User: A phenylalanine on a loop of my target, a C-type lectin from Eubrachyura, is contacted by every helix of my starting minibinder.

Target: MKTSSVFLLIALGATLTQGYLFKSDGCPEPYDRLDETRCILTDPFVAKNYTDAIAYCKTHGGVLLHFDNCADQTLFYDYIQTEVGLASHHYWLAATDEAEEGVWLWDHDKKPVPMGSPFWYVGEPNSGTSYNCVVLSYSYTHRWVDVSCASKYLTICLRAV

Starting binder: MADEASMRRRFAIAMETTLEGIAEGIELFEEALANPERFSPEELDAFRFALNYLRRRYRRKLQ

Co-folded model of the target and the binder:
Amino acid sequence: MKTSSVFLLIALGATLTQGYLFKSDGCPEPYDRLDETRCILTDPFVAKNYTDAIAYCKTHGGVLLHFDNCADQTLFYDYIQTEVGLASHHYWLAATDEAEEGVWLWDHDKKPVPMGSPFWYVGEPNSGTSYNCVVLSYSYTHRWVDVSCASKYLTICLRAV
Amino acid sequence: MADEASMRRRFAIAMETTLEGIAEGIELFEEALANPERFSPEELDAFRFALNYLRRRYRRKLQ
């Protein structure tokens, strides 16, 4: 055994991190690791209206599903397709046009969501003042479709590592 | 299933954080999936996710 190599590894890795690690993957329970910077929590059992979905994620120290960049379309589609039991359901997306009809904003930072393809399903959003919320719709390959905020859909929460 | 109270209880089981609670949840969802005719497709999907999720967390806690 090389004492200098073992000493260096113990001094750098073990002493700095052993006292502060609470999970092996860097995400607090009950979150799973999504990618290098984010953790994900999915409730496959309890469908919620939009307000309850927002509140649920906040209670667990996270935010309701939102996109940080255009690559997230593929990333979340892949997650939904590869995690067993998720593919055939609708999921809330944290955006509304409740403040001003036709102006779709992310809940967390109030910035505009991307419009049109490839995010929205063709012709969406299309329902005027009746449908002020949005889901990833199973019916349309988890593209975005406007829905009623009072309807009940499944919840995915995100948080930082 | 249509019963919200039932779905809340099942989610609470899936959210167990102790090694013992996770192990009990695994057994519960395994037994449910052994009797698929008793459940809706939506319930079976949730059970499959929860079982895989609990098994991942069980393994992490053993490390």

What surrounds that residue?

Reply: That is the target's Phe45, flanked by Pro44 and Val46. The site also includes its nonpolar Pro30 and Leu41 and its acidic Glu29, Asp32 and Glu83. All structures and outcomes here are computed predictions, not measurements.

User: If the binder acquires Phe11Gln, which way does binding move?

Reply: Sharply downward, the prediction says. In helix 1, Phe11 rests against the target's Asp43, Pro44, Phe45 and Tyr56. With glutamine, no reliable bound arrangement emerges, so the missing ring is only a plausible cause.

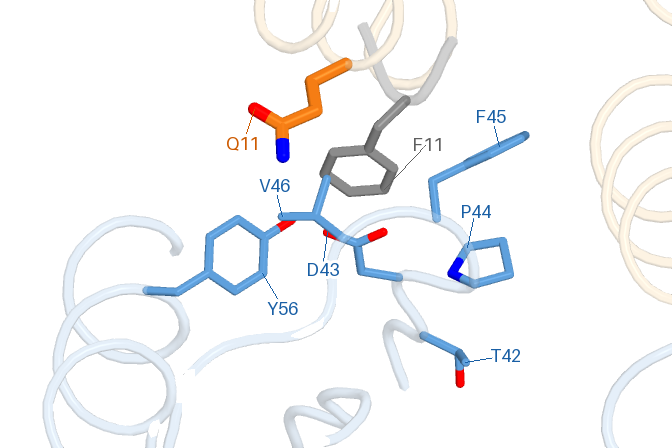
Phe11Gln laid onto the earlier pose, with the old side chain gray, the new one orange and target residues, including Phe45 and Tyr56, blue. The close-ups each come from a single predicted structure, whose polar contacts are dashed; a bond that most other predictions lack is treated as absent in the text.

User: What happens to binding in the Phe11Asp variant?

Reply: It is predicted to fall steeply, again without a dependable pose. Aspartate probably covers little of the same patch, and its charge may repel the target's Asp43.

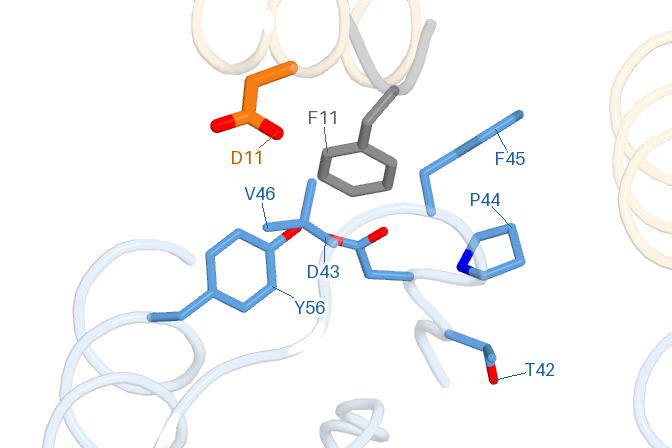
Phe11Asp laid onto the earlier pose, near target Asp43, Phe45 and Tyr56.

User: Does Arg60Ile improve recognition of the target?

Reply: No, predicted recognition worsens. Arg60, in helix 3, forms salt bridges with the target's Asp25 and Asp32, whereas isoleucine only touches its Lys23. A new hydrogen bond from binder Asn52 to target Glu83 apparently cannot compensate.

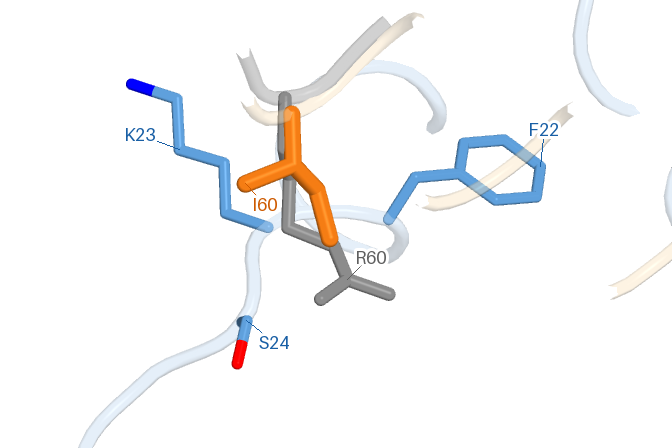
Arg60Ile, with the old binder laid onto the new pose, near target Phe22, Lys23 and Ser24.

User: Would Tyr53Phe be a gain or a loss for binding?

Reply: A large predicted gain, and this becomes the working design. In helix 3, Tyr53 hydrogen-bonds to the backbone of target Pro30 and leans on Asp32. Phenylalanine gives up that bond and packs against both residues, while binder Arg60 loses its bridge to target Asp25. Perhaps the hydroxyl costs more to strip of water than its bond repays.

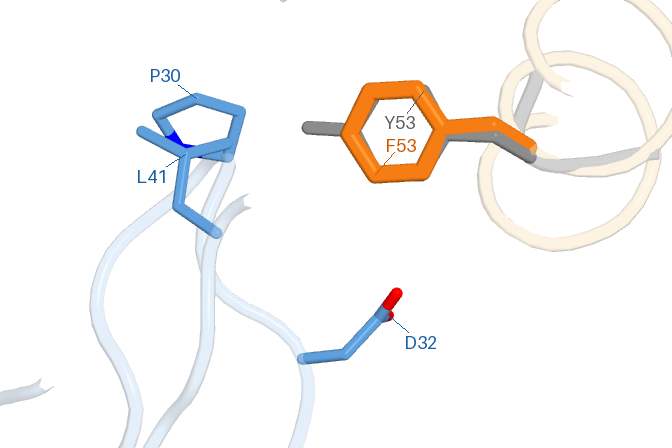
Tyr53Phe beside target Pro30, Asp32 and Leu41.

User: Would Asn52Lys make the binder better?

Reply: Probably not; it is predicted to be far worse. Asn52, in helix 3, lies against the target's Val84, and the lysine variant cannot be placed with confidence. A long, charged side chain may suit that nonpolar neighbor poorly.

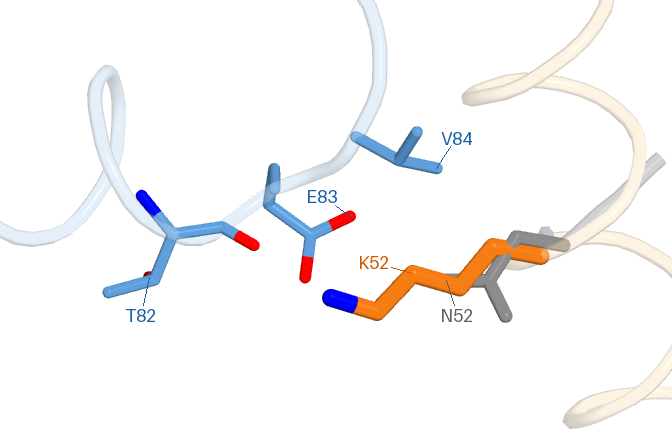
Asn52Lys laid onto the earlier pose, near target Glu83 and Val84.

User: Suppose the working design acquires Arg60Asp. Where does binding go?

Reply: Downward, in the prediction. Arg60 now bridges to the target's Glu29 and Asp32. Aspartate instead touches target Lys23 and hydrogen-bonds to Ser24, seemingly a poor trade for charge pairing, even though binder Lys61 gains a bridge to target Glu29.

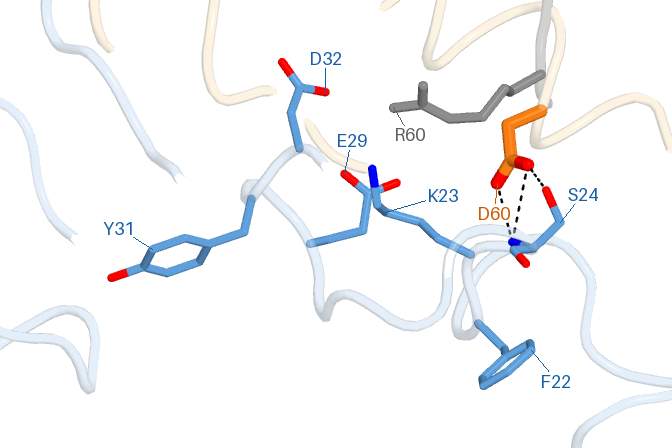
Arg60Asp among target Lys23, Ser24, Glu29 and Asp32.

User: What happens with Arg10Tyr and Glu27Arg together?

Reply: Predicted binding goes up, and both mutations join the working design. In helix 1, tyrosine meets the target's Phe45 as arginine does, while position 27, in helix 2, makes no lasting target contact either way. Ring-to-ring packing or a changed charge distribution might help, but this round cannot separate them.

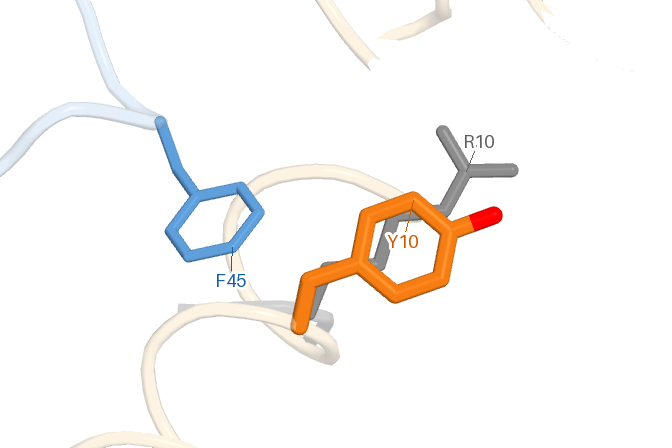
Arg10Tyr beside target Phe45.

User: Would Ala50Phe with Phe53Arg be a gain or a loss?

Reply: A large predicted loss. In helix 3, the enlarged residue 50 moves from the target's Phe45 to Pro44, and Arg53 replaces ring packing with salt bridges to target Glu29 and Asp32 and a bond to Pro30's backbone. Binder Arg8, Tyr10 and Phe11 lose touch with target Val46, Phe45 and Tyr56, respectively, suggesting that the pair displaces helix 1.

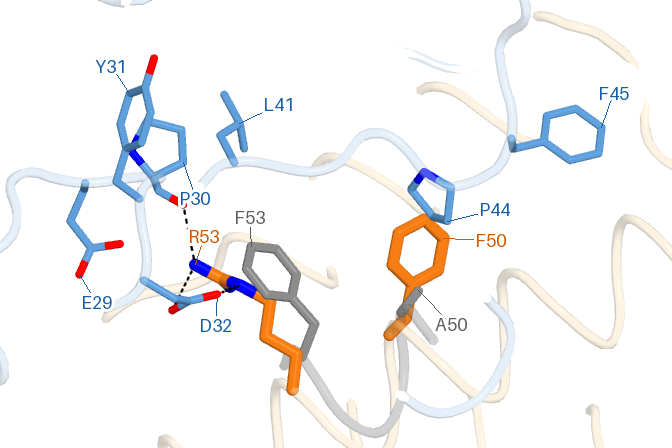
Phe53Arg and Ala50Phe with target Glu29, Asp32, Pro44 and Phe45.

User: Would Met15Glu improve the binder?

Reply: Probably not; modelled binding is much worse. Met15, in helix 1, nestles against the target's Pro30 and Leu41. Glutamate keeps Pro30 and hydrogen-bonds to target Tyr56 and His60, but leaves Leu41. Partly burying a charge probably costs more than those bonds return.

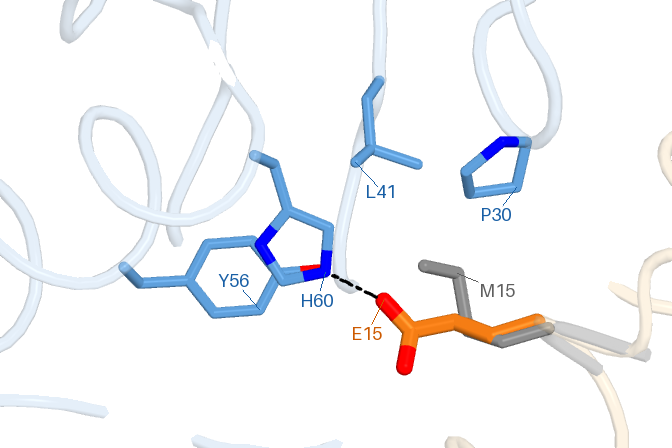
Met15Glu among target Pro30, Leu41, Tyr56 and His60.

User: If the working design takes on Arg60Phe, which direction does binding move?

Reply: It is expected to move down. Here Arg60 runs along target residues Leu21 to Ser24 and bridges to Asp32, while phenylalanine retains only Lys23. As with isoleucine and aspartate, the lost positive charge is a likely cause.

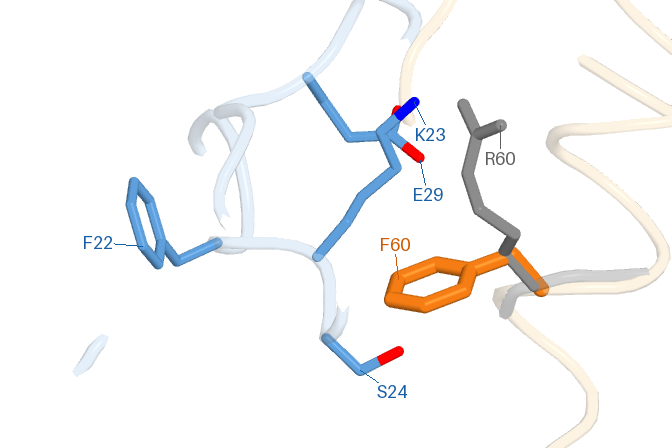
Arg60Phe, with the old binder laid onto the new pose, near target Lys23, Ser24 and Glu29.

User: What becomes of binding with Phe29Tyr and Arg56Glu?

Reply: It is predicted to drop sharply, with no trustworthy pose. Phe29, in helix 2, contacts the target's Phe45, and Arg56, in helix 3, bridges to its Asp32 and Glu83. Reversing that charge could cause repulsion, though the added hydroxyl may also matter.

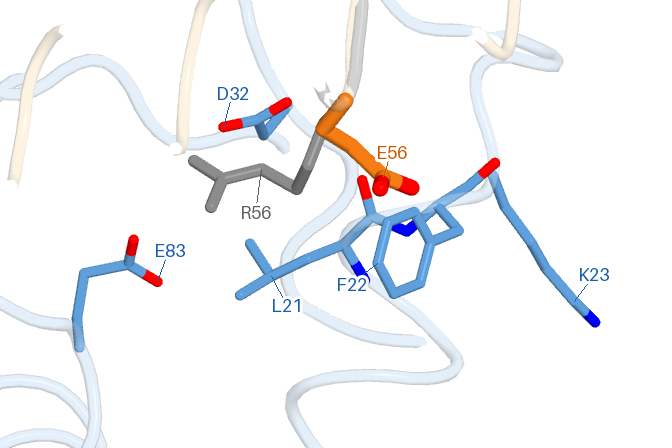
Arg56Glu laid onto the earlier pose, near target Asp32 and Glu83.

User: Do Glu4Asp and Thr17Ile confer better recognition?

Reply: No, computed recognition worsens greatly. Residue 4, in helix 1, merely grazes the target, at Lys152 before and Phe45 after. Loop residue 17 loses its contact with target Glu29, and binder Met15 and Phe53 part from target Leu41 and Asp32, respectively. The interface seems to shift, but neither mutation can be singled out.

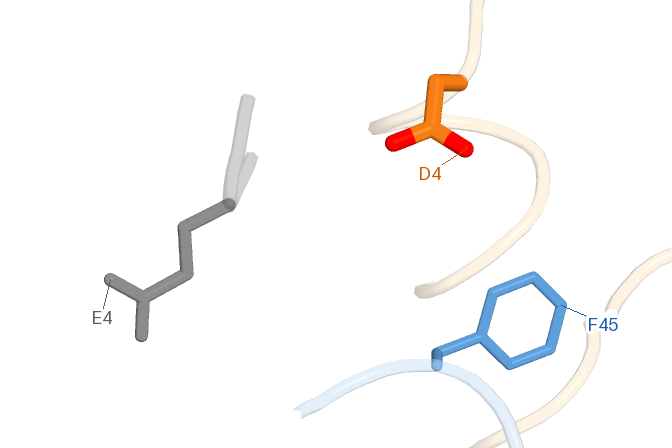
Glu4Asp, with the old binder laid onto the new pose, near target Phe45.

User: Is Phe53Leu with Arg57Val a gain or a loss?

Reply: A heavy predicted loss, leaving the binder's placement uncertain. Both original helix 3 residues touch the target's Pro30, and Arg57 also pairs with its Glu29. Losing the ring, the charge or both could be responsible.

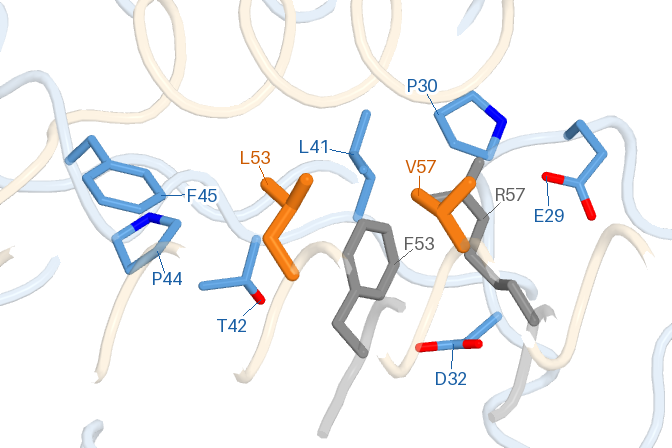
Phe53Leu and Arg57Val laid onto the earlier pose, near target Glu29, Pro30 and Asp32.

User: Would Met7Val make a better binder?

Reply: Probably not; the prediction is worse. Met7, in helix 1, contacts the target's Phe45, and valine keeps that while adding Val46. Binder Asp45 and Arg60 lose packing against target His89 and Ser24, respectively, but the local contacts do not explain the decline.

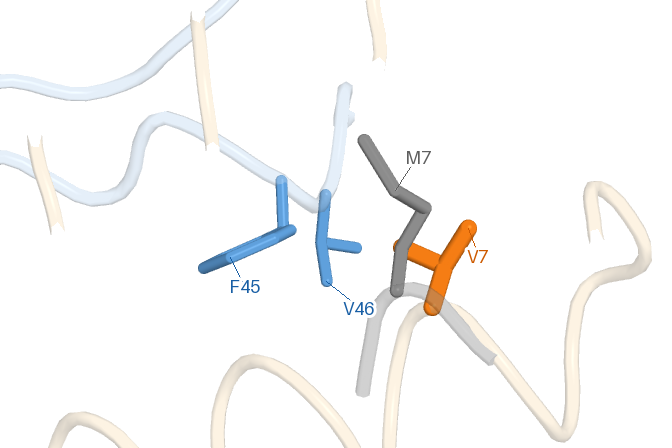
Met7Val beside target Phe45 and Val46.

User: With Phe11Arg and Phe53Lys in the working design, where would binding move?

Reply: Probably nowhere; predicted binding stays about level, and neither mutation is kept. Arg11 touches only the target's Phe45 and Val46, while Lys53 bridges to its Asp32 and bonds to Pro30's backbone. Binder Lys61 also gains a bridge to target Glu29. Added charge attraction may offset lost packing.

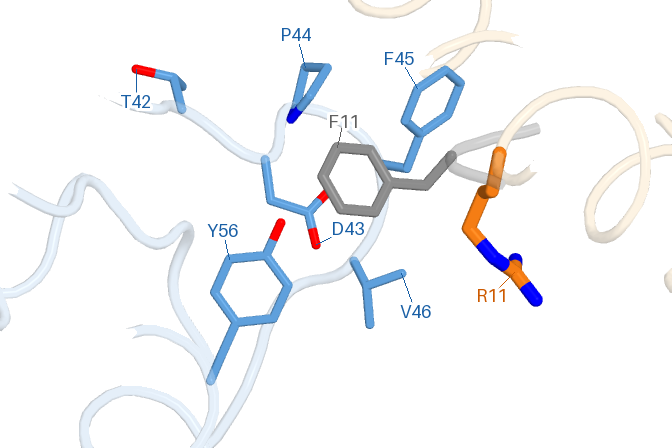
Phe11Arg near target Asp43, Phe45, Val46 and Tyr56.

User: What happens in the variant with Phe11Val and Phe47Met?

Reply: Modelled binding falls a long way. Valine gains the target's Val46 but no longer reaches Pro44 or Tyr56, while residue 47, in helix 3, still meets target Phe45. Binder Asp45 also lets go of target His89. Either missing ring might account for the loss.

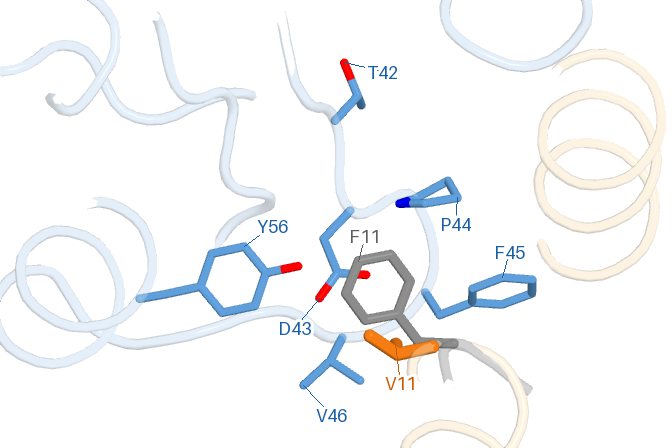
Phe11Val near target Pro44, Phe45, Val46 and Tyr56.

User: Does Phe11His improve recognition?

Reply: Yes, predicted recognition improves, and the mutation enters the working design. Histidine gives up the target's Pro44 but stays against Asp43, Phe45 and Tyr56, adding a hydrogen bond to Tyr56. It plausibly works by combining a flat ring with a well-placed polar atom.

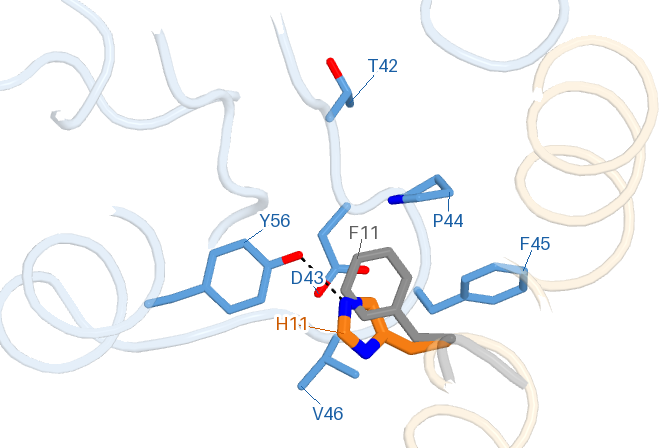
Phe11His beside target Asp43, Phe45 and Tyr56.

User: Would Phe29Trp be a gain or a loss?

Reply: A predicted loss. Either ring contacts the target's Phe45, but with tryptophan, binder Met15 leaves target His60 and binder Asp45 loses its hydrogen bond to target His89. The extra bulk may nudge the helices, outweighing a new bridge from binder Glu4 to target Lys152.

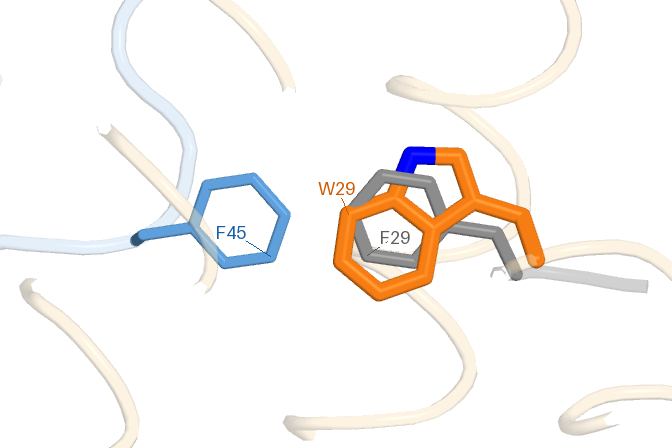
Phe29Trp beside target Phe45.

User: Which design comes out best overall?

Reply: The one carrying Arg10Tyr, Phe11His, Glu27Arg and Tyr53Phe. It is predicted to bind far better than the start, with a confidently modelled interface.

Final binder: MADEASMRRYHAIAMETTLEGIAEGIRLFEEALANPERFSPEELDAFRFALNFLRRRYRRKLQ

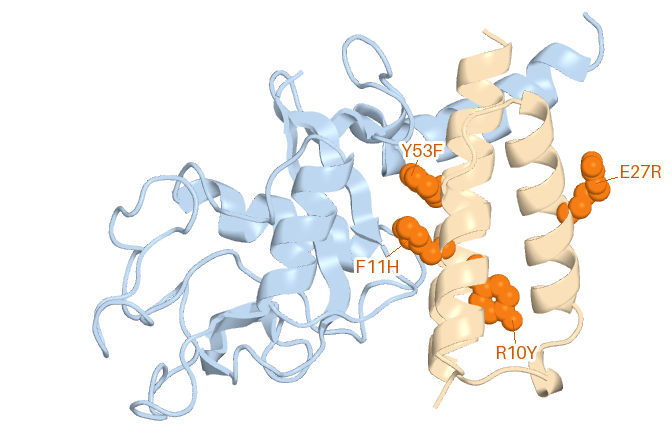
The whole final complex, target pale blue and binder pale orange, with the side chains that differ from the start as orange spheres.

User: What does this target want from a binder?

Reply: The predictions favor enclosing the target's Phe45 with the binder's Met7, Tyr10, His11, Phe29, Ala46, Phe47 and Ala50. Binder position 11 does best with a ring that can hydrogen-bond to target Tyr56. By the target's Pro30 and Leu41, they favor nonpolar side chains, namely methionine at binder position 15 and phenylalanine at 53. Arginines at binder positions 56, 57 and 60 complement the target's Glu29, Asp32 and Glu83, with the clearest evidence at 60.

On the binder, the predictions argue against acidic residues at 11, 15 or 60, glutamine at 11, lysine at 52, valine at 7, tryptophan at 29 and nonpolar replacements at 60. They also caution against trading packing for extra polar bonds, since several variants gain such bonds and still fare worse.